# A nanobody against a bacterial RHS repeat-associated core domain-containing protein

Target sequence: MGGINPFGYVSNPAKYIDPLGLCDTVTVFRVQGGVPPNASRLRITVDDFGNPHIQPGTLNVSIGDISHAEYFRSLRGGDAEIVSFDIPKWMADFIDESSIPQKFYNSNPLNQGGLAPKIVDITTPGKSYELPSIWGQWLEEVAIPGTGTIN

Starting nanobody (both chains numbered sequentially): DVQLVESGGGSVQAGGSLRLSCAASGRTDSYYLMAWFRQAPGKEREFVVAIGIYASWTSYADSVKGRFTISVDNAKDTVYLQMNSLKPEDTAVYYCAAGRALFLAPDKFKYWGLGTQVTVSS

Folding the sequences together gives this model.
Amino acid sequence: MGGINPFGYVSNPAKYIDPLGLCDTVTVFRVQGGVPPNASRLRITVDDFGNPHIQPGTLNVSIGDISHAEYFRSLRGGDAEIVSFDIPKWMADFIDESSIPQKFYNSNPLNQGGLAPKIVDITTPGKSYELPSIWGQWLEEVAIPGTGTIN
Amino acid sequence: DVQLVESGGGSVQAGGSLRLSCAASGRTDSYYLMAWFRQAPGKEREFVVAIGIYASWTSYADSVKGRFTISVDNAKDTVYLQMNSLKPEDTAVYYCAAGRALFLAPDKFKYWGLGTQVTVSS
Repeated sequence: MGGINPFGYVSNPAKYIDPLGLCDTVTVFRVQGGVPPNASRLRITVDDFGNPHIQPGTLNVSIGDISHAEYFRSLRGGDAEIVSFDIPKWMADFIDESSIPQKFYNSNPLNQGGLAPKIVDITTPGKSYELPSIWGQWLEEVAIPGTGTIN
Repeated sequence: DVQLVESGGGSVQAGGSLRLSCAASGRTDSYYLMAWFRQAPGKEREFVVAIGIYASWTSYADSVKGRFTISVDNAKDTVYLQMNSLKPEDTAVYYCAAGRALFLAPDKFKYWGLGTQVTVSS
């Protein structure tokens, strides 16, 4: 459908179907728990309906690649867990396109007053993002219902 | 491609109200953020307000906070800007823009409307 949409038609029906399960999705992973001193807080819980709940604050996650989380789980001990849930690909793209390198973050004019996600420059396998708190809120809002798991 | 068409501009006395609309067409699944910018004669284009299309988020410039309200109707691919308590310094061409990233600088928005004039007389 080309042209201007001055009334109530749906200009791209796939746009409204995609969040309901026909769109591409990407999995978010977080390793949490473990044995001190390498433990991290249980920032993400999964309720009885399989939906994630994310506590406020800066949040480290891997998106689309579990290898970073698996590496750190192997280091933290037996009670460490990987929590995961699915999001629409558009949210993963939004994070990626809004992110800037962790190196020199504070002086980067694109940091948006601290709202830009950081691409973590790591020497360990995989890659991760460090997300300002608002992005955690948005991940929770757009998470595909019922896709939360704890392993 | 995405086309953005603004409407609802006009002339109003100070203290009055206007409601702007921005209707999007084309590949409306290709952006995640919509924003209003404005440009007064002889000045740089400045940020007014932005809204996340699919997530609960808005950001207002300090100069319009409390007076302007942005909303979105995804069924119509249309964004609205309710402008209340208008002041002469709100006089400008108002532009609708759409983008894919949380960057509020004008050069980071890929799609733009042609603008609508708002004139506020004292």

All structures and binding effects here are computed estimates, untested by experiment.

## The CDR loops and the target's helices

Following G26F+S56P in trial 1, the complex is predicted to be less stable than with the starting design. Binder G26 in CDR1 has no steady contact, while S56 in CDR2 hydrogen bonds to target W138 and E141. Proline lacks serine's hydroxyl and backbone NH, but the variant has no reliable pose, so neither change can be singled out.

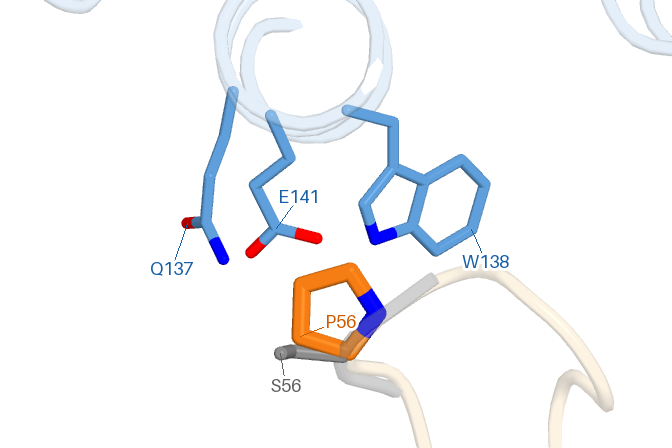
S56P on the earlier pose near target Q137, W138 and E141, with old side chains gray, new ones orange and target residues blue. Only one of the repeated predictions is pictured each time, with dashes for its possible hydrogen bonds; a bond that most other predictions lack is treated as absent in the text.

Trial 2 is T28S+R100Y. Predicted outcome: a large loss of affinity. Binder T28 makes no steady contact, but R100 in CDR3 forms a salt bridge with target E97. The variant's placement is uncertain, and losing that charge pair is a plausible cause.

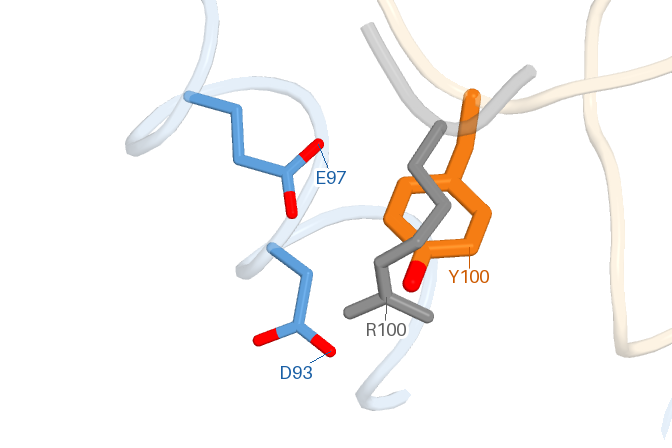
R100Y beside target D93 and E97.

The modeled binding outcome for Y54Q+L104G in trial 3, against the starting design, is a large loss. Binder Y54 rests on target W90, and the L104 backbone hydrogen bonds to target Q112. No dependable pose emerges. Glutamine gives up an aromatic face and glycine may loosen CDR3, so either could be responsible.

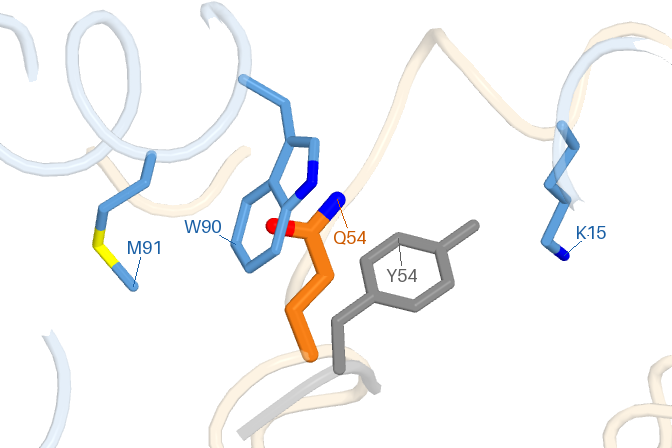
Y54Q on the earlier pose near target K15, W90 and M91.

Following I53T+Y54R in trial 4, the complex is predicted to be more stable. In a shifted pose, binder T53 grazes target S11, where isoleucine had no steady contact. R54 keeps tyrosine's contact with target W90 and adds packing and a backbone hydrogen bond with target Y16. Arginine's flat, charged end suits aromatic rings, which may contribute. Both changes carry forward.

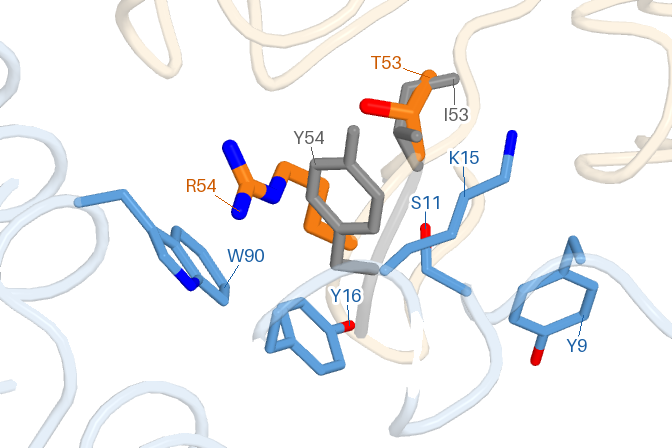
I53T+Y54R, with the old binder on the new pose, near target Y9, S11, K15, Y16 and W90.

Trial 5 is A55V+F103M. Predicted outcome: a large gain of affinity. Binder A55 touches only target W138, whereas V55 also reaches W90 and F94, plausibly filling space among these rings. In CDR3, M103 keeps phenylalanine's contacts with target S98 and Q112 but not L110. The pose shifts, and binder S56 loses its hydrogen bonds to target E141, as does A101 its contact with S98. The pair carries forward, with the credit undivided.

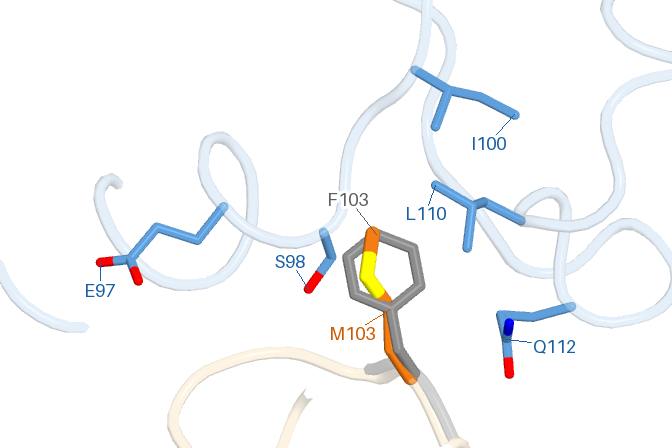
F103M among target E97, S98, I100, L110 and Q112.

## Around target W90, F94 and E97

The modeled binding outcome for Y32R+W57V in trial 6, against the best design so far, is a large loss. Binder Y32 lies against target W90 and F94, and W57 against target L115 and W138. The variant cannot be placed reliably. Both rings are gone, and valine probably covers far less of the hydrophobic surface than tryptophan.

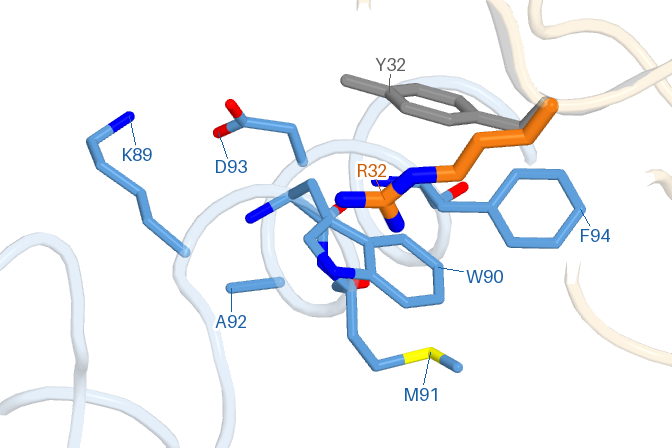
Y32R on the earlier pose near target K89, W90, M91, A92, D93 and F94.

Following Y32H+L104A in trial 7, the complex is predicted to be less stable. Binder H32 still meets target W90 and F94, and A104 keeps the backbone bond to target Q112. The pose shifts and binder A101 regains target S98. These contacts do not explain the decline.

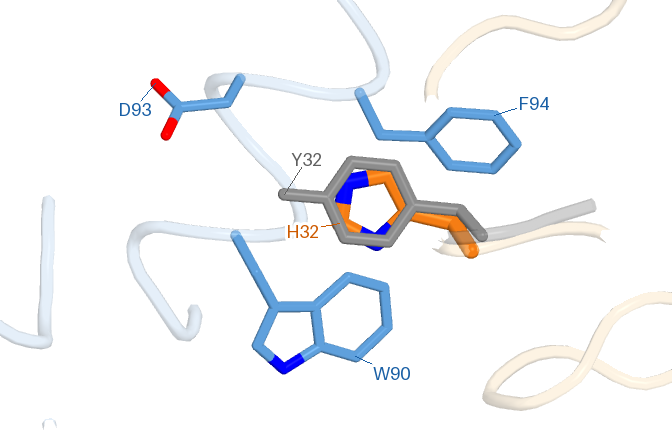
Y32H beside target W90, D93 and F94.

Trial 8 is Y32R+R54K. Predicted outcome: about the same affinity, so neither change is kept. In a shifted pose, binder R32 leaves target W90, contacts D93 and F94, and forms a salt bridge with E97. Binder K54 touches target W90 as arginine did, while R100 stops packing against target E97. The new charge pair may offset the lost packing. Because Y32R is tolerated here, W57V becomes the likelier cause in trial 6.

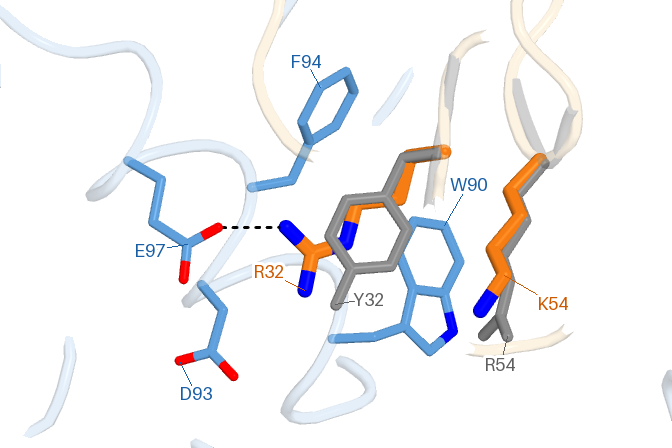
Y32R+R54K, with the old binder on the new pose, near target W90, D93, F94 and E97.

The modeled binding outcome for W57R+A101K in trial 9, against the best design so far, is a large loss. Binder W57 covers target L115 and W138, and A101 sits against target E97. Lysine might seem to suit that acid, but no trustworthy pose results. A charge on the hydrophobic patch at binder position 57, or crowding at 101, could explain this.

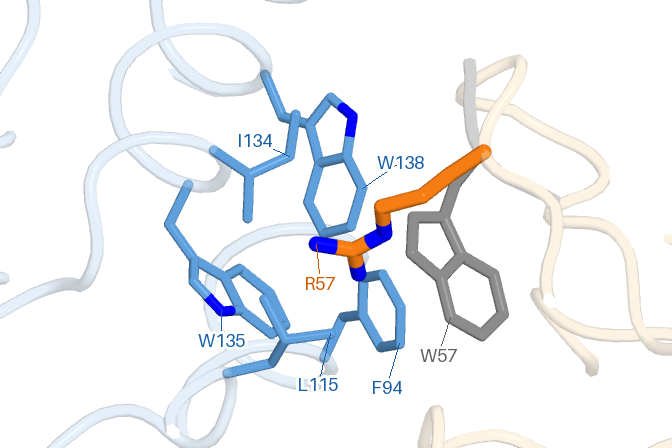
W57R on the earlier pose near target F94, L115, I134, W135 and W138.

Following Y32L+L102I in trial 10, the complex is predicted to be much less stable. Binder L32 still touches target W90 and F94. I102 retains leucine's contacts with target F94, W135 and W138 and its backbone bond to S98, and adds packing on S98 and L115. Binder S56 regains a hydrogen bond to target E141, while V55 loses F94. The contacts hardly account for such a drop, although isoleucine's branching near the backbone may fit the aromatic cluster less well.

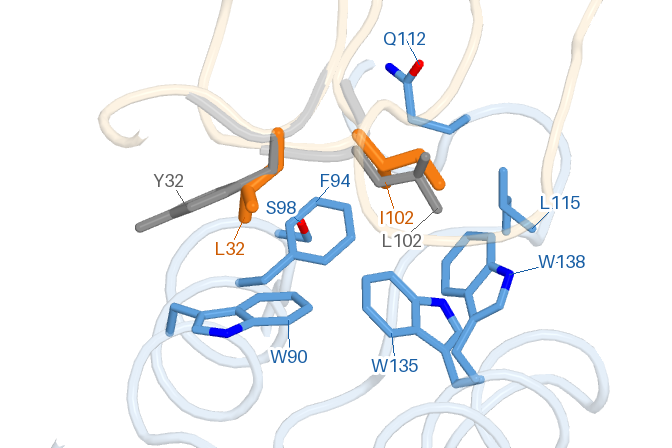
Y32L+L102I, with the old binder on the new pose, near target W90, F94, S98, Q112, L115, W135 and W138.

Trial 11 is Y32F+R100Y. Predicted outcome: a loss of affinity. Binder F32 preserves the contacts with target W90 and F94. Y100 still lies against target E97 but cannot form arginine's salt bridge. As in trial 2, the missing charge is a likely cause, though the lost hydroxyl at binder position 32 may also matter.

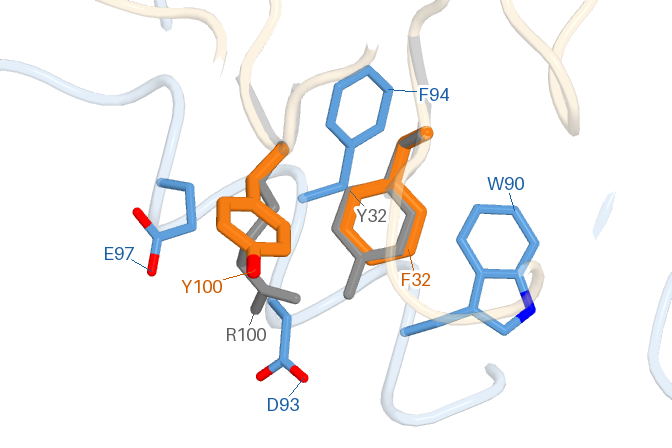
Y32F+R100Y, with the old binder on the new pose, near target W90, D93, F94 and E97.

## CDR2 and CDR3 around the aromatic cluster

The modeled binding outcome for G52L+S56P in trial 12, against the best design so far, is a gain. Binder G52 has no steady contact, whereas L52 reaches target F94 and W138, probably filling a hydrophobic gap. P56 keeps the backbone bond to target W138 and leans on E141. As the pose shifts, binder V55 gives up target W90 and F94, and A101 regains S98. Both changes carry forward. S56P also appears in trial 1, so its effect seems to depend on the accompanying residues.

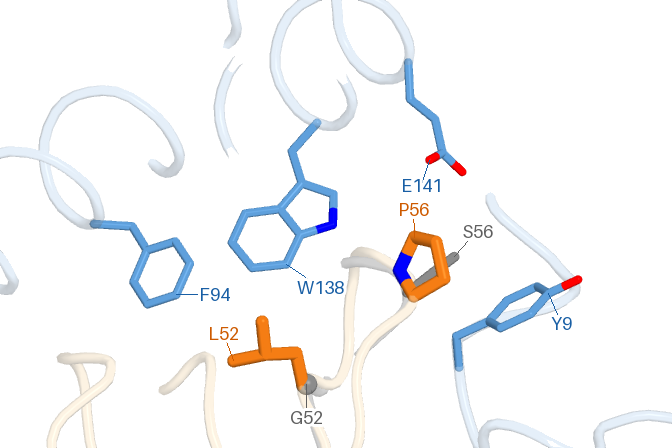
G52L+S56P, with the old binder on the new pose, near target Y9, F94, W138 and E141.

Following V55F+M103F in trial 13, the complex is predicted to be about equally stable. Binder F55 extends from target W138 to Y9, W90, M91, F94 and V142. F103 adds target I100 to methionine's S98, L110 and Q112, and binder L102 gains target L115. However, binder P56 loses both its backbone bond to target W138 and its contact with E141, which may cancel the added packing. The pair is not kept.

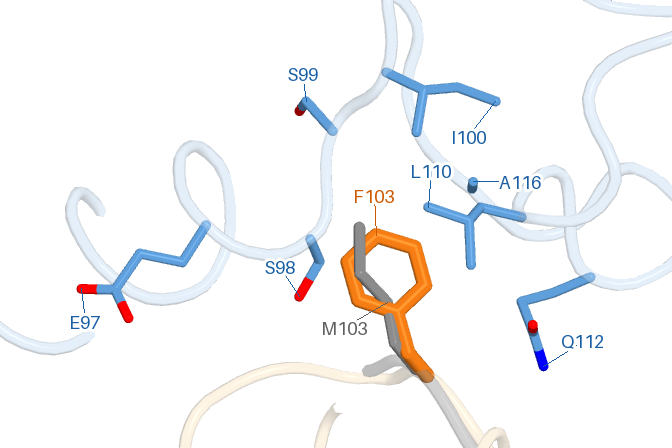
M103F among target E97, S98, S99, I100, L110, Q112 and A116.

Trial 14 is L52F+R100Y. Predicted outcome: a large loss of affinity. Binder L52 sits against target F94 and W138, and R100 now forms salt bridges with both D93 and E97 of the target. The model finds no convincing pose. Tyrosine again removes the charge, and phenylalanine may also be too bulky at binder position 52.

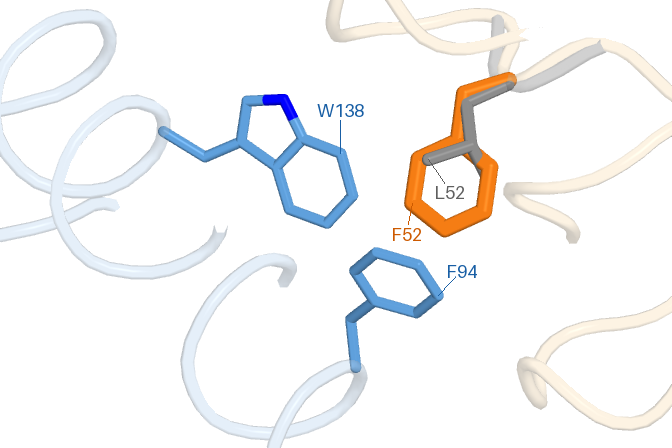
L52F on the earlier pose beside target F94 and W138.

The modeled binding outcome for T53F+R54L in trial 15, against the best design so far, is a loss. Binder T53 brushes target Y16, but F53 finds no steady partner. L54 keeps target W90 and loses arginine's contact with Y16. The pose shifts, and binder A101 leaves target S98. Leucine's shorter reach may be part of the cost.

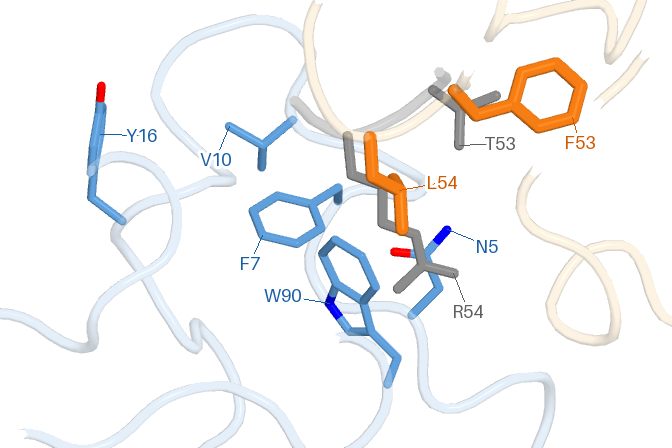
T53F+R54L near target N5, F7, V10, Y16 and W90.

Following R54K+L102R in trial 16, the complex is predicted to be much less stable. Binder R54 contacts target Y16 and W90, while L102 nestles among target F94, W135 and W138. The variant's pose is unresolved. Since R54K is tolerated in trial 8, albeit in an earlier design, the likelier cause is a charge placed in the hydrophobic cluster.

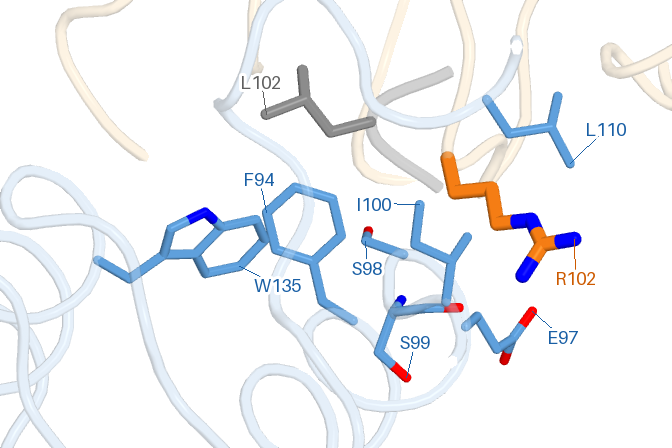
L102R on the earlier pose near target F94, E97, S98, S99, I100, L110 and W135.

## The interface as a whole

The best design overall comes from trial 12 and carries G52L+I53T+Y54R+A55V+S56P+F103M. It is predicted to bind far better than the starting nanobody, and its interface is modeled with confidence.

Final sequence: DVQLVESGGGSVQAGGSLRLSCAASGRTDSYYLMAWFRQAPGKEREFVVAILTRVPWTSYADSVKGRFTISVDNAKDTVYLQMNSLKPEDTAVYYCAAGRALMLAPDKFKYWGLGTQVTVSS

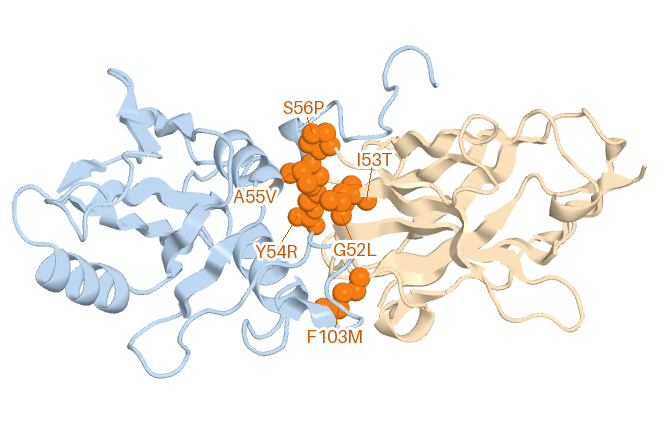
The final complex, with the target pale blue, the binder pale orange and side chains that differ from the start as orange spheres.

The predictions favor hydrophobic side chains against the target's helical aromatics W90, F94, W135 and W138, supplied here by binder Y32, L52, V55, W57 and L102. Around that core they favor binder R100 paired with target D93 and E97, and a long side chain such as R54 spanning target Y16 and W90. Backbone hydrogen bonds link binder P56, L102 and L104 to target W138, S98 and Q112, respectively, while binder M103 and K108 rest on the loop carrying target L110.

Binder positions 55 and 103 accept phenylalanine together, and 32 accepts arginine alongside R54K, with no predicted gain in either case. Every change comes paired, so individual effects remain inferences. With that limit, the predictions argue against removing the charge at binder position 100, shrinking or charging W57, replacing L102 with isoleucine or arginine, and adding bulk simply to collect more contacts.